Scientist: The target is UvsY, with this sequence: MDLNDLKEQLEADMKIDATKLQWEALNNPVVYSKWLRIYSEAKRETIALEAKKKKAMKNRLDFYTNRSDDWCRAEYEKSELKVVMAADDEILPLDTKIAYYQMVMDFAGRALDIVKSRGFAIKNAIELRMLESGR

The starting minibinder is: SDLLRAIEIYLNKIERKGVVNPDKIETLEALAAYLERAAREEEDPEDREIARELLERARRVIERIRRAQ

Modelled complex:
């Protein structure tokens, strides 16, 4: 899931063909459904990564407090553990992936709002056409 | 940001090693991808500058690993 590709897709999805306003109005829920799916997939990945991080945190804490078979040689103070855990070889990659999927969720969530506004833009365009035709 | 500080601490550690294990390349590429986005999109200008510095450092480590292969 590439954020730059999603930005390009949203830009394309925002176009409204004024010669096909009825179709655009009927299709807007389909565009909304696409972006809802993207949001839900990113949320699902985030949840899975958070669960994986919880397991890693337990295992790495046991390692740093010498409560596992494969234990840390260095003795860390309690005040140091937060920093050591945050920069851990197993935890840090998970945090960067979580941060990335959160960026995707934020983007897709905002895209949902824009697609809703697009629906109103289509409605307004239809109303203007009716007024201009002397309906 | 807490994540940028954690990345810095990680890079400090891996940069000290004379020979970096090639299996770290996947992790480093994930860090670089995040840092590229942070350098553009973080609200705080200081965080954007830190992300740029860390990105350059991560890329140098990746290049060093690839040359050793």

Colleague: Every structure and change in binding discussed here is computed rather than measured.

Scientist: The binder's Tyr10, in helix 1, rests against the target's Asp89 and Leu92. True or false: changing tyrosine 10 to glutamine would boost predicted affinity.

Colleague: False; predicted affinity drops sharply, and no reliable bound arrangement emerges. A flexible, polar amide is probably a poor substitute for a ring lying against leucine.

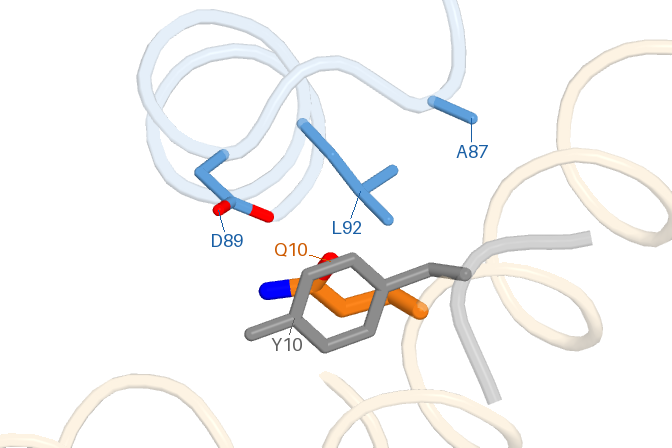
Tyrosine 10 to glutamine, with the old side chain gray, the new one orange, and the target's Ala87, Asp89 and Leu92 blue. Here and below, any dashes link polar atoms that lie close in one sampled model; some don't hold up in repeat predictions, and the text doesn't count them.

Scientist: The binder's Leu31, in helix 2, touches the target's Leu92 and Thr96. If we changed leucine 31 to methionine, would binding suffer?

Colleague: Yes, predicted binding suffers. Methionine keeps the contact with Leu92 but loses Thr96, suggesting that branched leucine spans this patch better.

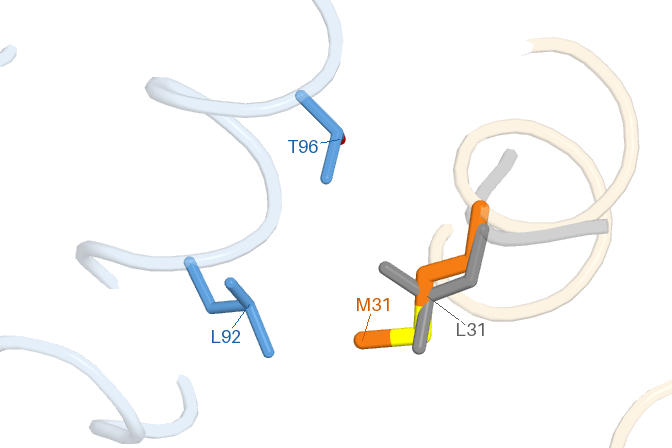
Leucine 31 to methionine, beside the target's Leu92 and Thr96.

Scientist: Rate threonine 27 to leucine with valine 61 to alanine: helps, hurts, or neutral? The binder's Thr27, in helix 2, meets the target's Pro93, while its Val61, in helix 3, has no lasting target contact.

Colleague: It hurts predicted binding. Leucine still meets Pro93, but the binder's Ile7 and Tyr10 lose their packing against the target's Leu92 and Asp89, respectively. Helix 1 may shift, and either replacement could be responsible.

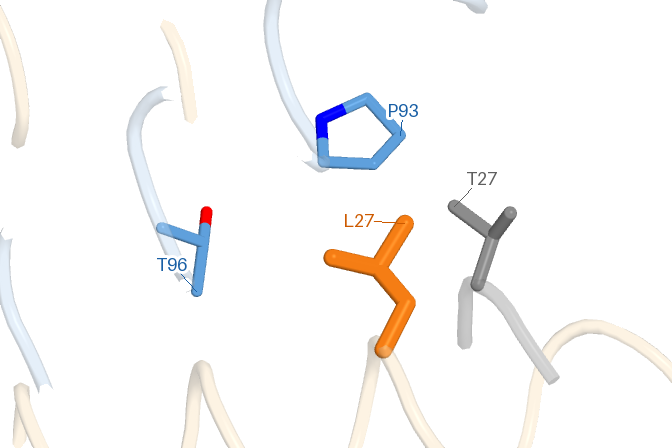
Threonine 27 to leucine, near the target's Pro93 and Thr96.

Scientist: True or false: tyrosine 10 to alanine, removing the ring beside the target's Asp89 and Leu92, would raise affinity.

Colleague: False; computed affinity falls steeply, and the binder has no dependable placement. A methyl group presumably cannot cover the surface that the ring does.

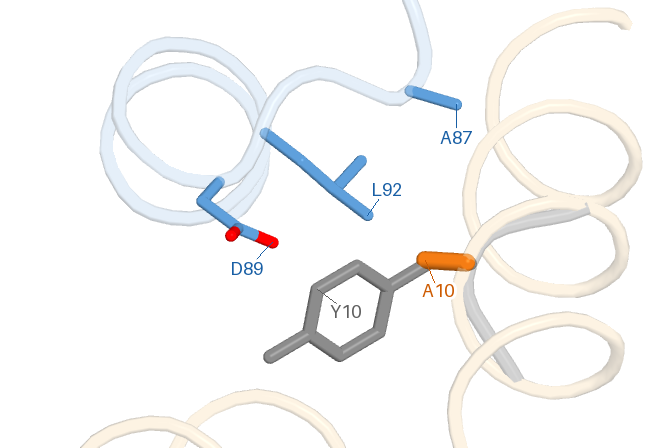
Tyrosine 10 to alanine, overlaid on the working design's pose beside the target's Ala87, Asp89 and Leu92.

Scientist: In the binder's helix 2, Lys24 forms a salt bridge with the target's Asp89, and Leu31 sits against the target's Leu92 and Thr96. Would binding suffer with lysine 24 to leucine plus leucine 31 to histidine?

Colleague: Yes, severely, in the prediction, and no convincing complex forms. Removing a charge pair and putting a polar ring on a largely nonpolar patch could both be costly, but this variant cannot separate them.

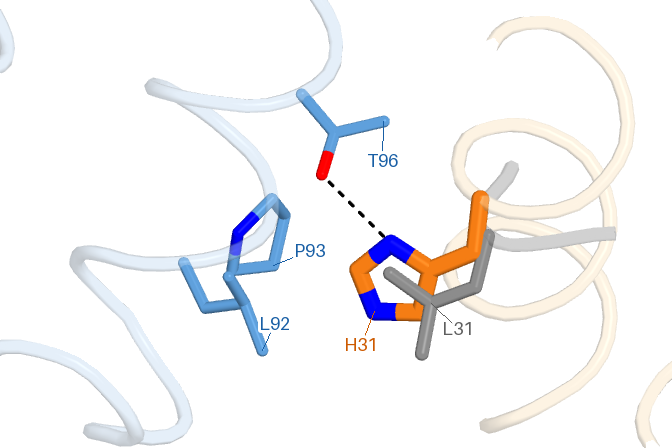
Leucine 31 to histidine, with the target's Leu92, Pro93 and Thr96.

Scientist: How do you rate leucine 3 to phenylalanine with arginine 40 to glutamine? The binder's Leu3, in helix 1, contacts the target's Asp95 and Thr96; its Arg40, in helix 2, only grazes the target's Asn4.

Colleague: Neutral for predicted binding, so neither is kept. Phenylalanine additionally reaches the target's Leu92 and Ala99, while glutamine has no steady partner. The binder's Lys13 gains a hydrogen bond to the target's Ala87 backbone, and the binder's Glu26 a salt bridge with the target's Lys97, but the binder's Arg37 stops packing against the target's Tyr100. More contacts need not mean a better design.

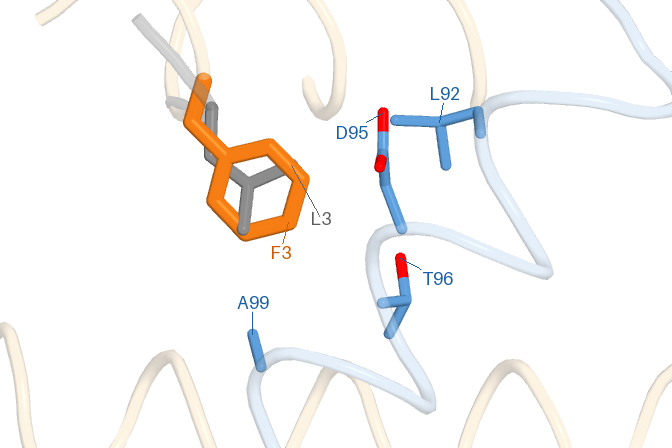
The binder's leucine 3 to phenylalanine, among the target's Leu92, Asp95, Thr96 and Ala99.

Scientist: The binder's Arg37, in helix 2, lies against the target's Tyr100 and Met103, hydrogen-bonding to the former. True or false: arginine 37 to tyrosine would boost affinity.

Colleague: False; modelled affinity stays about level, and arginine remains. The ring touches the target's Leu3 and Met103 but gives up Tyr100, while the binder's Ile7 picks up the target's Thr96. Gains and losses plausibly cancel.

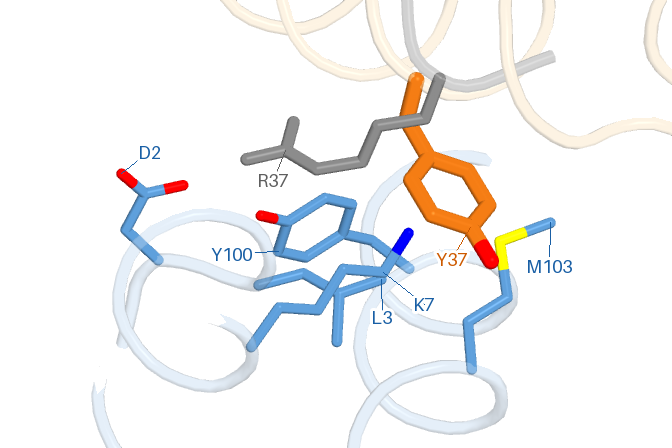
Arginine 37 to tyrosine, near the target's Leu3, Lys7, Tyr100 and Met103.

Scientist: If we changed tyrosine 10 to leucine, where the ring meets the target's Asp89 and Leu92, would binding suffer?

Colleague: Yes, the predicted loss is large, and the binder's position becomes uncertain. Being hydrophobic is apparently insufficient here; leucine lacks the ring's reach and flat face.

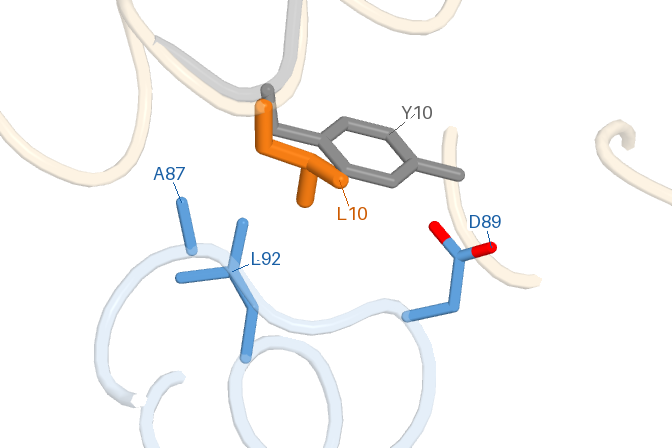
Tyrosine 10 to leucine, superimposed on the working design's pose with the target's Ala87, Asp89 and Leu92.

Scientist: Rate tyrosine 10 to leucine together with threonine 27 to leucine. The tyrosine contacts the target's Asp89 and Leu92, and the threonine its Pro93.

Colleague: It hurts predicted binding greatly, leaving no trustworthy arrangement. Leucine at position 10 does that alone, and the second replacement offers no rescue.

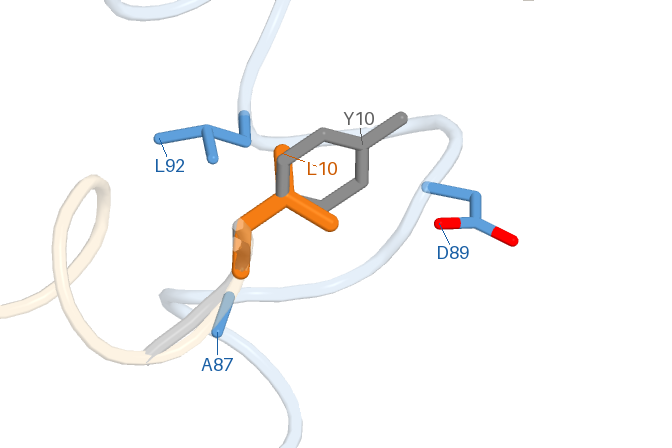
Tyrosine 10 to leucine in the double variant, laid onto the working design's pose by the target's Ala87, Asp89 and Leu92.

Scientist: The binder's Ala6, in helix 1, touches the target's Ala86. True or false: alanine 6 to lysine would increase affinity.

Colleague: False; expected affinity is about the same, so alanine stays. Lysine preserves that contact, although the salt bridge between the binder's Glu41 and the target's Lys7 disappears. There seems to be room for a longer side chain, without any benefit.

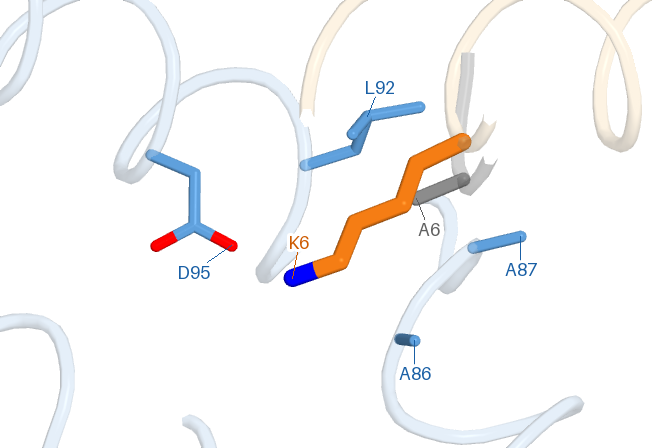
Alanine 6 to lysine, beside the target's Ala86, Ala87, Leu92 and Asp95.

Scientist: Would binding suffer with tyrosine 10 to glycine, which removes the side chain facing the target's Asp89 and Leu92?

Colleague: Yes, computed binding is far weaker, with no well-defined complex. Besides giving up the packing, glycine may loosen helix 1.

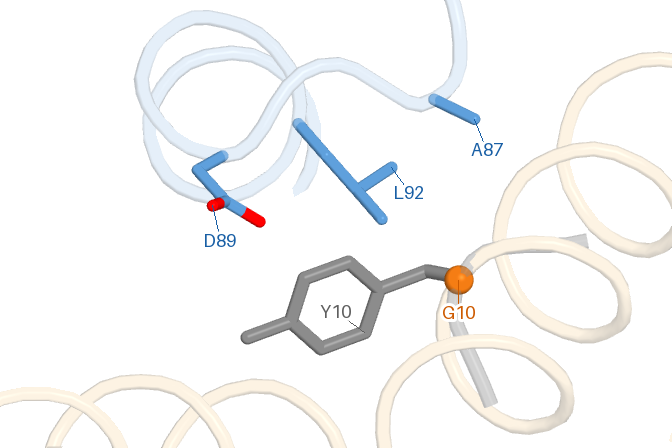
Tyrosine 10 to glycine, placed on the working design's pose near the target's Ala87, Asp89 and Leu92.

Scientist: Rate lysine 24 to glutamate, at the binder's salt bridge with the target's Asp89.

Colleague: It hurts badly in the prediction, and the binder cannot be placed reliably. Attraction to the aspartate likely turns into repulsion. The earlier variant with leucine here also fits a need for positive charge, though it carries another replacement.

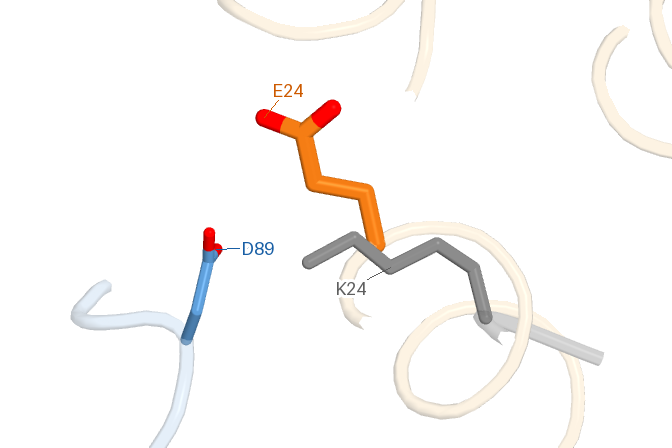
Lysine 24 to glutamate, with the target's Asp89.

Scientist: True or false: tyrosine 10 to lysine, putting a positive charge where the ring touches the target's Asp89 and Leu92, would boost affinity.

Colleague: False; predicted affinity plunges, and no clear binding mode remains. A possible charge pair with Asp89 apparently cannot make up for the ring.

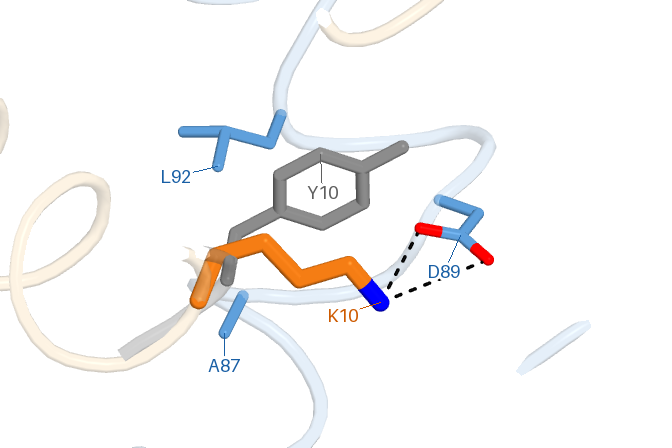
Tyrosine 10 to lysine, near the target's Ala87, Asp89 and Leu92.

Scientist: If we changed threonine 27 to isoleucine, at the contact with the target's Pro93, would binding suffer?

Colleague: No, predicted binding actually improves, and this becomes the working design. Isoleucine touches the target's Asp89 as well as Pro93. Like threonine, it branches next to the backbone, so it may add nonpolar bulk while preserving a shape that fits.

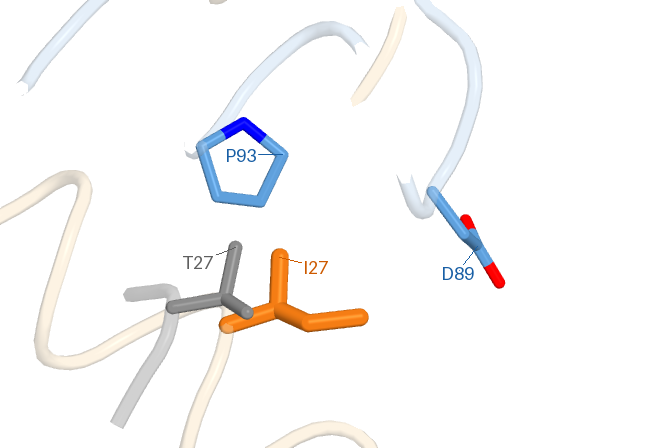
Threonine 27 to isoleucine, beside the target's Asp89 and Pro93.

Scientist: Rate isoleucine 27 to leucine with glutamate 43 to aspartate. The binder's Ile27 lies against the target's Asp89 and Pro93; its Glu43, in a loop, just brushes the target's Arg110.

Colleague: It hurts modelled binding, so neither is adopted. Leucine reaches only Pro93, the new aspartate has no stable target contact, and the binder's Tyr10 loses its packing and hydrogen bond with the target's Asp89. Branching at position 27 may matter, but none of the variants so far isolates leucine there.

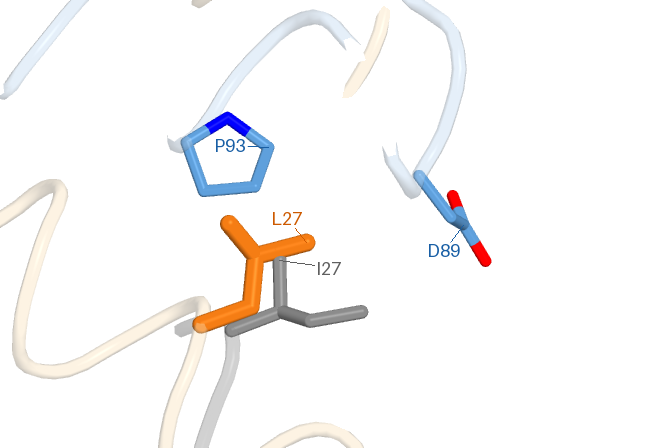
Isoleucine 27 to leucine, beside the target's Asp89 and Pro93.

Scientist: In the working design, the binder's Arg37 rests only against the target's Tyr100. True or false: arginine 37 to glutamine would raise affinity.

Colleague: True, predicted affinity goes up, and glutamine joins Ile27 in the working design. It nestles against the target's Leu3, Tyr100 and Met103 and hydrogen-bonds to the target's Asn4 and Lys7. A neutral amide can both donate and accept hydrogen bonds, which probably suits a site containing lysine better than arginine's charge or tyrosine's bulk does.

Elsewhere, the binder's Leu31 regains the target's Thr96. The binder's Ile7 and Glu41 lose packing against the target's Leu92 and Leu3, respectively, and the binder's Tyr10 loses its hydrogen bond to the target's Asp89.

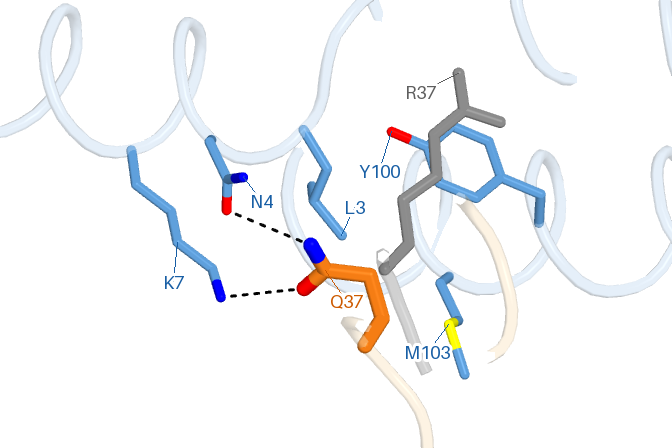
Arginine 37 to glutamine, among the target's Leu3, Asn4, Lys7, Tyr100 and Met103.

Scientist: In the binder's helix 2, Ala30 touches the target's Lys97, and Ala33 scarcely reaches the target's Tyr100. Would binding suffer with alanine 30 to isoleucine plus alanine 33 to lysine?

Colleague: No, computed binding improves, and both enter the working design. Isoleucine spans the target's Pro93, Thr96 and Lys97, lysine lies against its Tyr100, and the binder's Ile7 recovers the target's Leu92. The larger side chains probably fill space the alanines leave open, though neither can be credited alone.

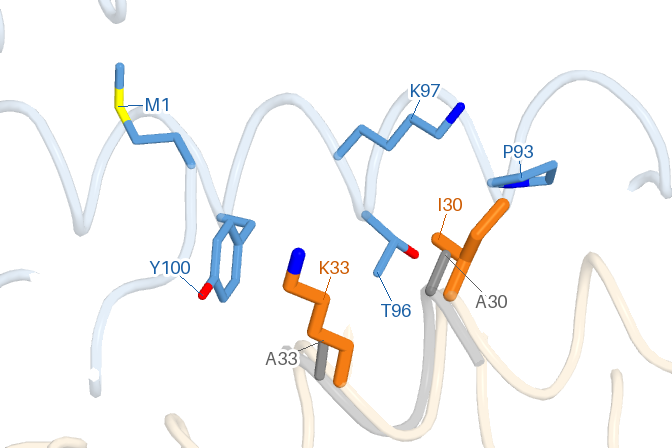
Alanine 30 to isoleucine and alanine 33 to lysine, with the target's Pro93, Thr96, Lys97 and Tyr100.

Scientist: The binder's Tyr10 now touches just the target's Leu92. Rate tyrosine 10 to phenylalanine: helps, hurts, or neutral?

Colleague: Neutral, as predicted binding holds about steady, and tyrosine stays. Phenylalanine keeps the same contact. Given the large losses with every nonaromatic replacement tried, the ring seems to be what matters, with the hydroxyl dispensable in this design.

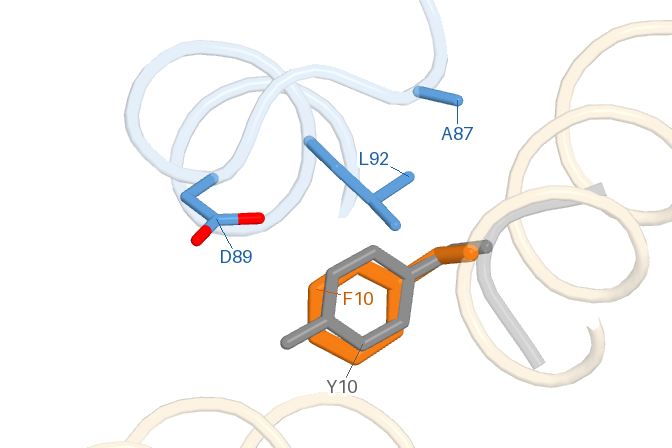
Tyrosine 10 to phenylalanine, near the target's Ala87, Asp89 and Leu92.

Scientist: Which design comes out best overall?

Colleague: The one combining threonine 27 to isoleucine, alanine 30 to isoleucine, alanine 33 to lysine and arginine 37 to glutamine. It is predicted to bind far better than the start, with a confidently modelled interface.

Its sequence is: SDLLRAIEIYLNKIERKGVVNPDKIEILEILAKYLEQAAREEEDPEDREIARELLERARRVIERIRRAQ

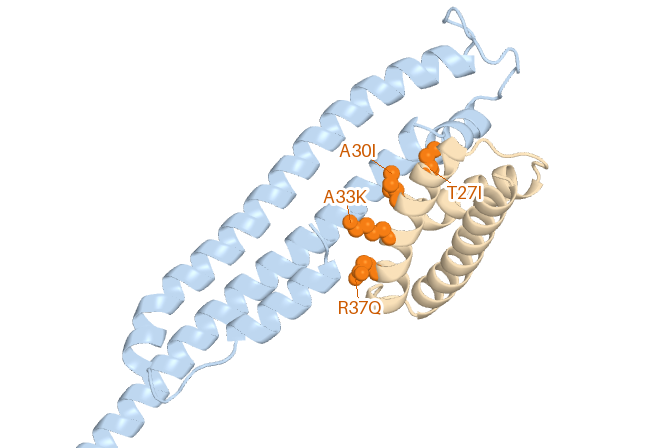
The final complex, with the target pale blue, the binder pale orange, and side chains that differ from the start as orange spheres.

Scientist: So what does this target want from a binder?

Colleague: The predictions favor an aromatic ring at binder position 10 and leucine at 31, both against the target's Leu92, with a positive side chain at 24 to pair with its Asp89. They favor isoleucine at 27 over the target's Pro93, and glutamine at 37 to hydrogen-bond with its Asn4 and Lys7. Isoleucine at 30 and lysine at 33, taken together, extend the packing along the target's helix from Pro93 to Tyr100. The binder's Tyr34 lies along that helix too, though no variant tests it.

They argue against losing the ring at 10, reversing the charge at 24 or using methionine at 31, and, less certainly, against leucine at 27 or histidine at 31. Extra bulk at binder positions 3 and 6 shows no predicted advantage.